User: The surface in question is a patch of helices, strands and loops on Shewmr7_3366, a UPF0231 protein from Shewanella sp., and the binder meant to cover it is an 88-residue minibinder.

Target: MEYEFRRNSLTGTYLASFSMDHEVLGQWFSEELGPELAKIQQVLDIIKDIQAGKRDSWRLIGGDLTLDLDEEQARIYANALGFEQEYELEESMSLYDAESEAYCGLEDLEEALLSWYKFVEKGR

Starting binder: SDEEEERELEEELRKIGVEVIPEKGRVVLDLNPKNVTILELITNPEARRLLRRLLEFYHRRGVDRVEFRRPSGSFVVYIAKVLRKLRQ

Folding the sequences together gives this model.
């Protein structure tokens, strides 16, 4: 999972772009999470709690995208796909559109969030 | 008629901030003009009903994908998958 962060110095806008298979994470970082240090830290704290066994799962419902965290992985998906896992996983996999959902490990998401935190903090 | 049904659905959706744009192989729902969120579309009962009717209309005619267009990008999903959620 590769990514690049940019700041538009004229507008102050922060943008994240993620590599193939994870493009929707760029939208989530940019538009749902945003450059709010407290919110970034909140998600990092939740990941730590899950890794420590203090929490089994967590869901953050945004306007367009939802983040689901559990003990095994993170899932980002468009709200049009649903807030629950589909019963027909094989059909869901065959109908998958990479622009509407992505999966990654908690450690990968944690690393990206730490990098985003530092990037946003530095650009303040 | 099919033409009348399509026009009626598009008109009702425009009232709630959704512009319908047919394209090759998909139907586009442009949410930008009134900054409508996907969450609002699927949780508001009237919006949900209109969205379901529209997607059923296009799905019957062989269109298999819907694009939800937002300022930062687009969310392209299979209509069949969206309809399963909307029918719950």
């Amino acid at each position: 999972m590769e990514y690049e962060f940019r700041r538009n110095s004229l507008t102050g806008t922060y943008l994240a772009s993620f590599s193939m298979d994870h493009e929707v994470l760029g939208q989530w970082f940019s538009e749902e999470l945003g450059p709010e240090l407290a919110k970034i830290q909140q998600v990092l704290d939740i990941i730590k709690d899950i890794q420590a066994g203090k929490r089994d799962s967590w869901r953050l419902i945004g306007g367009d995208l939802t983040l689901d965290l559990d003990e095994e992985q993170a899932r980002i998906y468009a709200n049009a796909l649903g807030f629950e896992q589909e019963y027909e996983l094989e059909e869901s996999m065959s109908l998958y559109d990479a622009e509407s959902e992505a999966y990654c490990g908690l450690e990968d998401l944690e690393e990206a969030l730490l990098s985003w935190y530092k990037f946003v903090e530095k650009g303040r | 008629s099919d033409e009348e049904e399509e026009r009626e659905l598009e008109e009702e959706l425009r009232k709630i901030g959704v512009e319908v744009i047919p394209e090759k192989g998909r139907v586009v729902l442009d949410l930008n003009p009134k900054n409508v969120t996907i969450l609002e579309l699927i949780t508001n009962p009237e919006a949900r009903r209109l969205l379901r009717r529209l997607l059923e209309f296009y799905h019957r005619r062989g269109v298999d994908r819907v694009e939800f267009r937002r300022p930062s990008g687009s969310f392209v999903v299979y209509i069949a998958k969206v309809l399963r959620k909307l029918r719950q």

Reply: That patch mixes acidic and hydrophobic side chains with glycines. All structures and outcomes here are computed predictions, not measurements. Each design is compared with the template, the best binder so far. The first template is the starting binder, which cannot be placed reliably on the target.

User: In which direction do G to H at binder position 73 and K to M at 81 push binding? Neither has reliable contacts.

Reply: Nowhere; predicted binding stays equally poor. With these mutations in strand 4 and helix 4, the binder still has no dependable placement, and neither is kept.

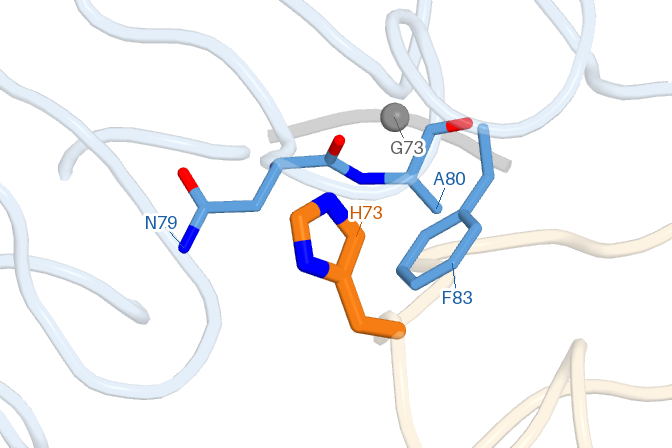
G to H at 73 near target N79, A80 and F83, with the old binder overlaid on the new pose, the old residue gray, the new orange and the target's blue. In every panel, a dashed line is a polar contact in that particular model; the text goes by what most predictions agree on, which may be fewer bonds.

User: Rate R to N at position 70, in strand 3, with K to Y at 85, in helix 4. Again, neither has defined contacts.

Reply: Neutral, most likely. The prediction is just as poor and offers no trustworthy interface, so the template stands.

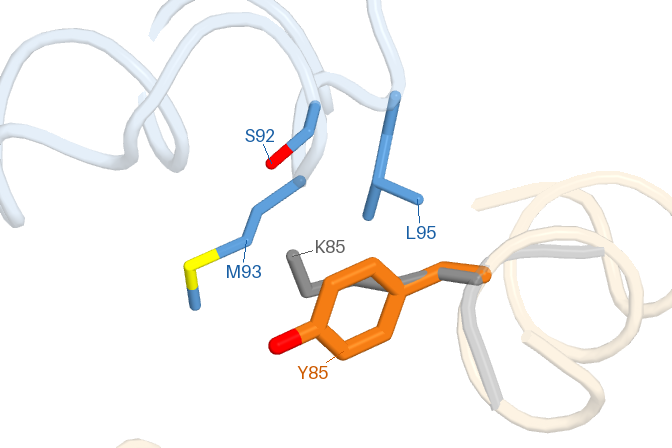
K to Y at 85 near target S92, M93 and L95, with the old binder overlaid on the new pose.

User: Are V to Y at position 77, in strand 4, and K to S at 81 likely to be harmful? Their partners are also undefined.

Reply: No, likely neutral. Predicted binding remains poor and the placement uncertain, so both are dropped.

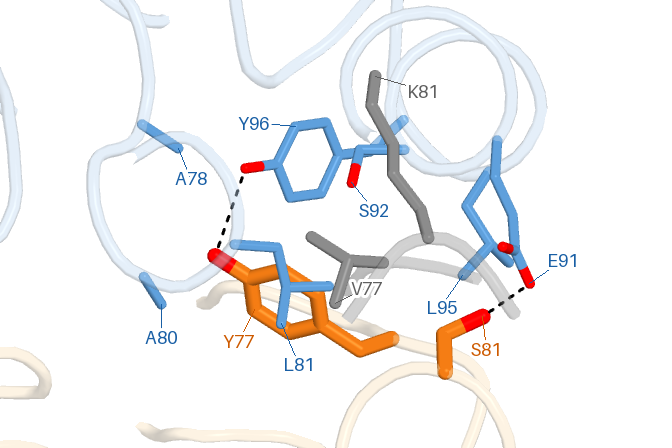
V to Y at 77 and K to S at 81, with target A80, L81, L95 and Y96.

User: In which direction does K to R at position 85 push binding? The lysine has no established partner.

Reply: Upward, in the prediction. The binder now settles on the target, with R85 against target A80, L81, G82 and F83. Arginine's broad, flat tip may cover this stretch better than lysine's amine. This design becomes the template.

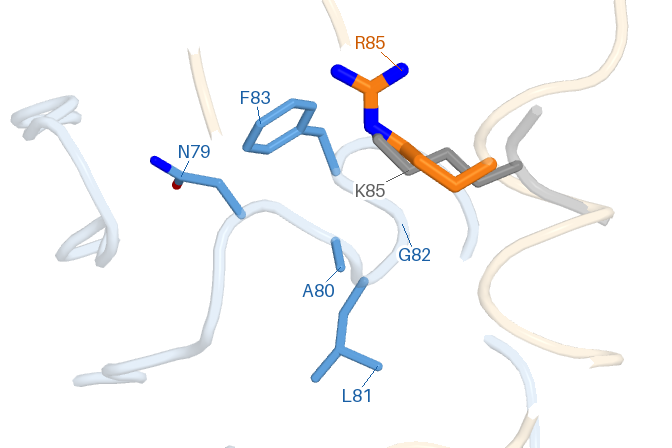
K to R at 85, with target A80, L81, G82 and F83.

User: Rate V to S at position 76, in strand 4, where the backbone hydrogen-bonds to target S100.

Reply: Beneficial, most likely, with a large predicted gain. S76 hydrogen-bonds to target E99. Binder L39 gains contact with target F83, and binder R65 forms a salt bridge with E99. Binder R70 shifts its packing from target D64 to E31, while binder R85 leaves target A80. A small hydroxyl probably suits the acidic neighbor and lets the strand sit better. S76 joins R85 in the template.

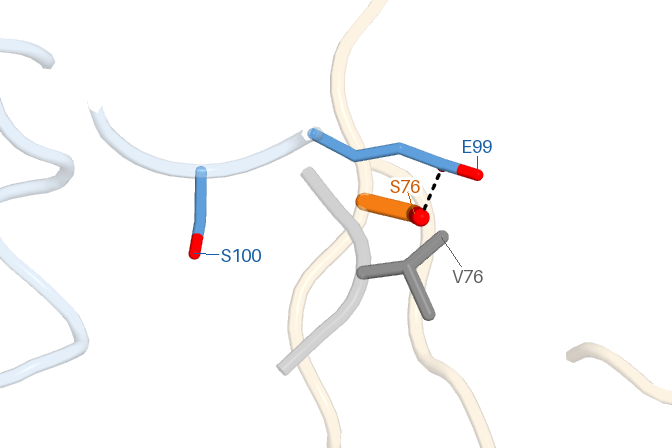
V to S at 76, with target E99 and S100.

User: Is T to I at position 37 likely to be harmful? This loop threonine rests against target G63.

Reply: Yes, predicted binding is far worse, and the binder loses its reliable placement. A larger, nonpolar side chain may fit badly against the glycine loop, though no contacts are available to confirm that. T37 stays.

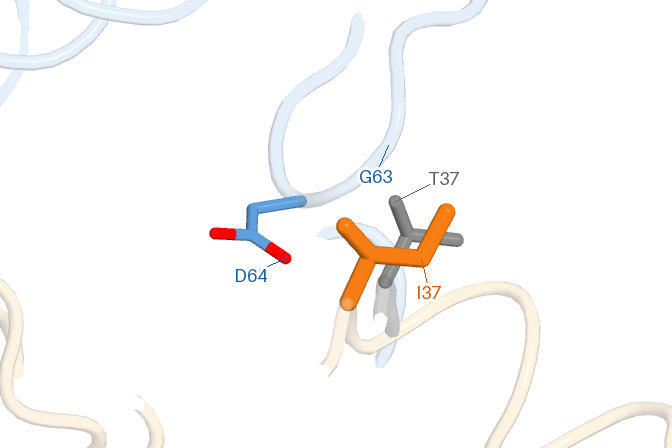
T to I at 37, with target G63 and D64.

User: In which direction does R to K at position 70 push binding? The arginine touches target E31 and forms a salt bridge with D64.

Reply: Sharply downward, as modelled. K70 lies against D64 and keeps the bridge. Despite new contacts elsewhere, binder L39, R65 and S72 lose their links to target F83, E99 and Q27, respectively. Charge alone seems insufficient, and arginine's reach may help align the binder. R70 stays.

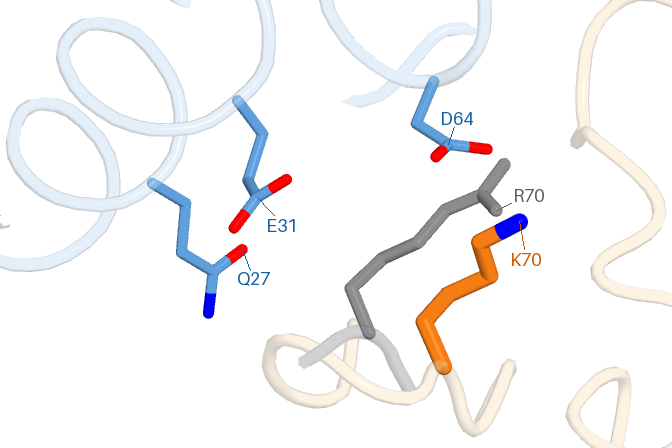
R to K at 70, with target Q27, E31 and D64.

User: Rate S to T at position 76, where serine hydrogen-bonds to target E99.

Reply: Harmful, most likely, with a large predicted loss. T76 keeps that bond and binder Y78 gains target M93, S94 and L95, but binder L39, R65 and R70 lose their links to target F83, E99 and E31. Threonine, like the earlier valine, branches near the backbone, which may shift the strand. Serine is retained.

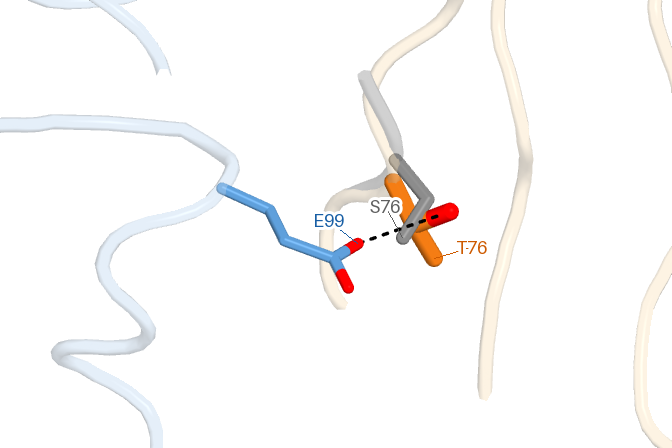
S to T at 76, with target E99.

User: Is I to A at position 42 likely to be harmful? This helix 2 residue sits against target N79 and F83.

Reply: Yes, the prediction is much worse, with no dependable binding arrangement left. Alanine is probably too short to fill the space that isoleucine occupies, so I42 stays.

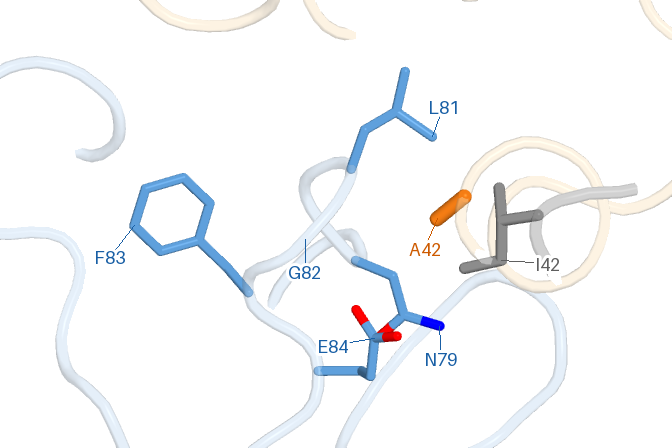
I to A at 42, with target N79, G82 and F83.

User: In which direction does K to I at position 81 push binding? In this template, the lysine leans on target L81.

Reply: Downward, by prediction. I81 contacts target A80 and L95, and the binder sits differently. A branched hydrophobe may favor another, less suitable arrangement. The template keeps K81.

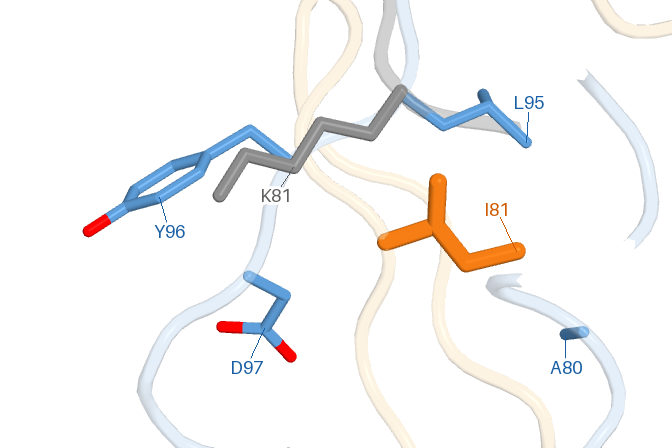
K to I at 81 near target A80 and L95, with the old binder overlaid on the new pose.

User: Rate L to N at position 39, in helix 2. Leucine touches target I61, G63 and F83 and shares a backbone hydrogen bond with G63.

Reply: Harmful, most likely, by a wide computed margin. N39 keeps the bond and contact with G63 but loses I61 and F83. Helix 4 gains some contacts, while binder R70 loses target E31 and binder S72 loses target Q27. A polar amide apparently cannot replace leucine between two hydrophobic residues. L39 stays.

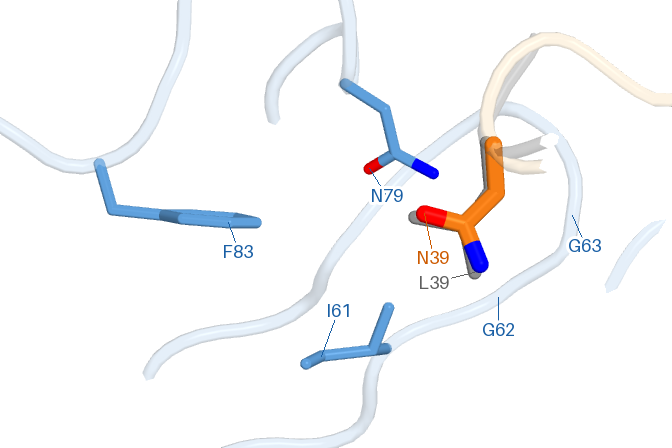
L to N at 39, with target I61, G63 and F83.

User: Is Y to L at position 78 likely to be harmful? This strand 4 tyrosine only grazes target D97.

Reply: No, it is predicted to be about neutral. L78 rests against D97, and gains elsewhere at target M93 and S100 accompany losses at E31. The ring seems dispensable, but without a clear advantage the template is unchanged.

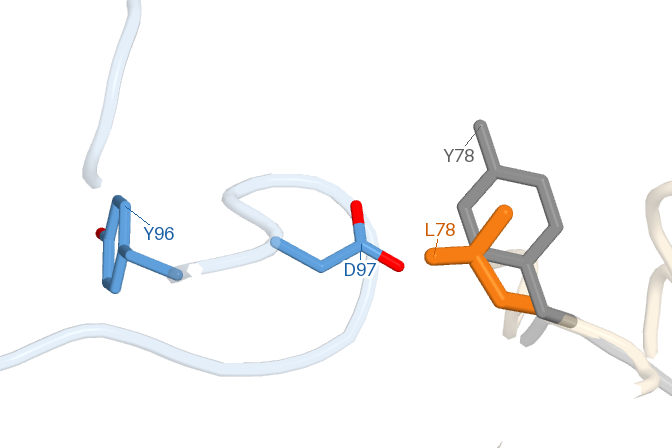
Y to L at 78, with target Y96 and D97.

User: In which direction does K to E at position 81 push binding? This again replaces the lysine beside target L81.

Reply: Nowhere; the prediction stays roughly put. E81 touches target L95 instead. Positive charge therefore seems unnecessary, and given the isoleucine result, a flexible side chain with a polar end may be what suits this spot. K81 remains.

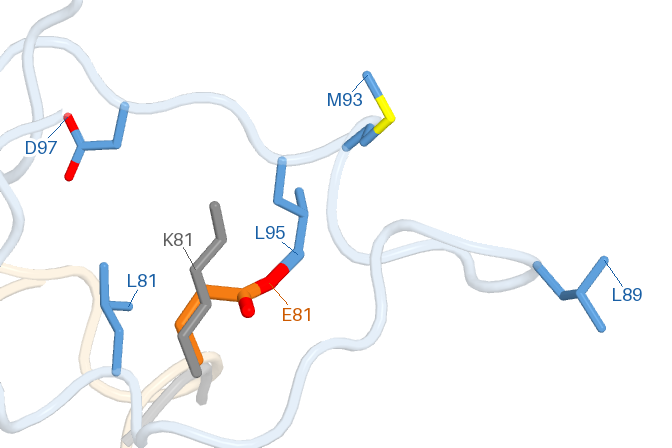
K to E at 81, with target L81 and L95.

User: Rate I to R at position 38, in helix 2. Isoleucine contacts target D64, N79 and A80, and its backbone hydrogen-bonds to G63 and D64.

Reply: Harmful, most likely, and severely so in the prediction. The binder can no longer be placed with confidence. Although acidic D64 is close, arginine may be too long and polar for this niche, disturbing the backbone bonds. I38 stays.

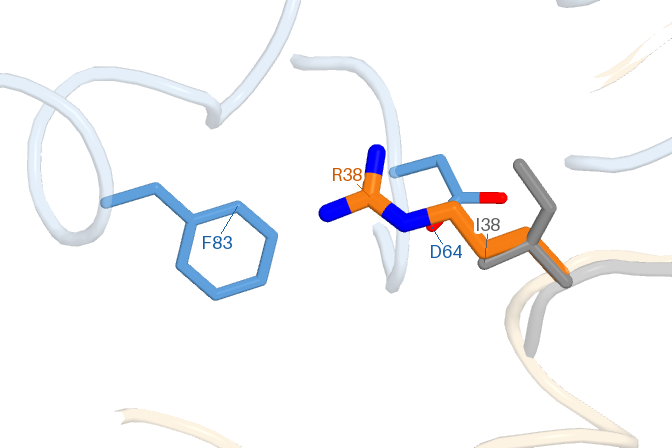
I to R at 38 near target D64 and F83, with the old binder overlaid on the new pose.

User: Is F to L at position 75 likely to be harmful? This strand 4 ring lies against target D64, L65 and A78.

Reply: Yes, binding is expected to weaken. L75 keeps L65 and A78 but loses D64. Binder R70 rearranges its contacts, and binder L39 and S72 lose target F83 and Q27. Leucine's shape may alter how the strand sits, with effects across the interface. The mutation is dropped.

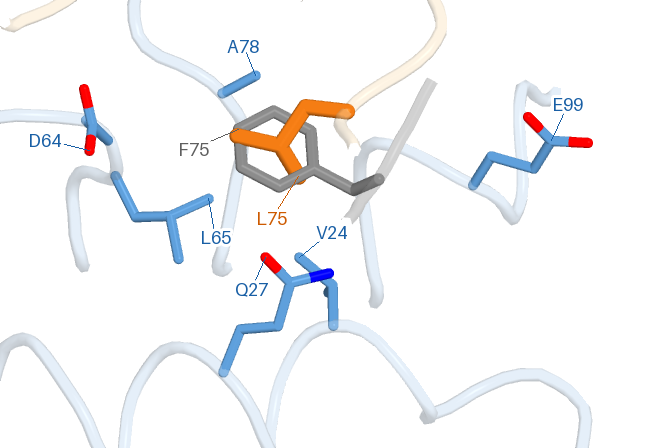
F to L at 75, with target Q27, D64, L65 and A78.

User: In which direction do E to K at position 23 and F to I at 75 push binding? E23, in strand 1, has no lasting target contact, while F75 touches target D64, L65 and A78.

Reply: Slightly upward, as computed. I75 contacts target Q27 and L65, and K23 still has no steady partner. Binder S76 adds packing against target E99, while binder R85 loses a salt bridge with target E86. Isoleucine suits strands, and lysine may complement the acidic target from a distance, but neither mutation is tested alone. Both enter the template.

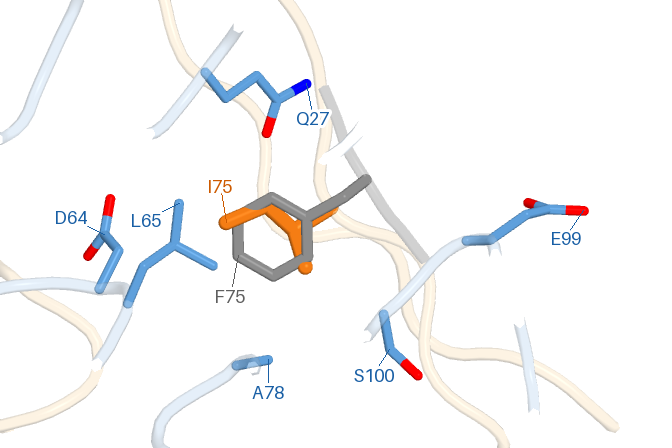
F to I at 75, with target Q27, D64, L65 and A78.

User: Rate I to T at position 38 with I to S at 75. I38 touches target D64, N79 and A80, with backbone bonds to G63 and D64, and I75 touches target Q27 and L65.

Reply: Harmful, most likely, according to the prediction. T38 adds hydrogen bonds to G63 and D64 but loses N79 and A80, and S75 only brushes its neighbors. The extra bonds seem not to repay the lost packing, though the effects of the two mutations cannot be separated. Neither is kept.

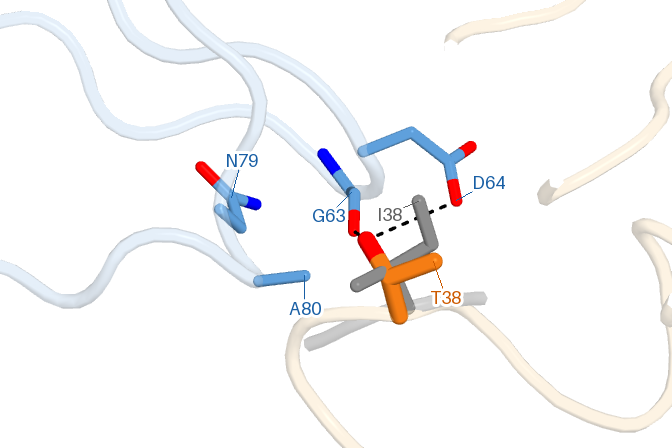
I to T at 38, with target G63, D64, N79 and A80.

User: Which design is best overall?

Reply: The one carrying E to K at 23, F to I at 75, V to S at 76 and K to R at 85. It is predicted to bind far better than the start, with moderate confidence in its interface.

Final binder: SDEEEERELEEELRKIGVEVIPKKGRVVLDLNPKNVTILELITNPEARRLLRRLLEFYHRRGVDRVEFRRPSGSISVYIAKVLRRLRQ

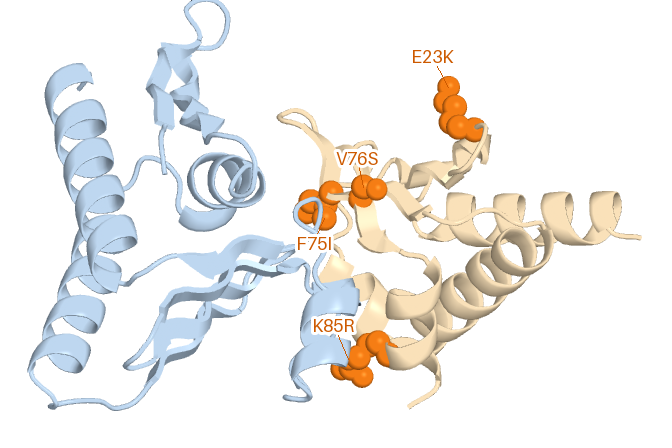
The whole final complex, with the target pale blue, the binder pale orange and side chains that differ from the start as orange spheres.

User: What does this target want from a binder?

Reply: The predictions favor hydrophobic I38, L39 and I42 on binder helix 2, covering target I61, N79, A80 and F83, with backbone hydrogen bonds to G63 and D64 and binder T37 alongside. On strand 4 they favor a small serine at 76, facing target E99, and isoleucine or phenylalanine at 75, against target L65. Arginine is preferred over lysine at binder 70, by target D64, and at binder 85, over target L81 and G82. Binder R65 pairs with target D97 and E99, although no mutation tests it.

The predictions argue against isoleucine at binder 37 or 81, arginine at 38, asparagine at 39, alanine at 42, leucine at 75, valine or threonine at 76, and making 38 and 75 polar together. They leave more freedom at 78, which tolerates leucine, and at 81, which accepts either charge.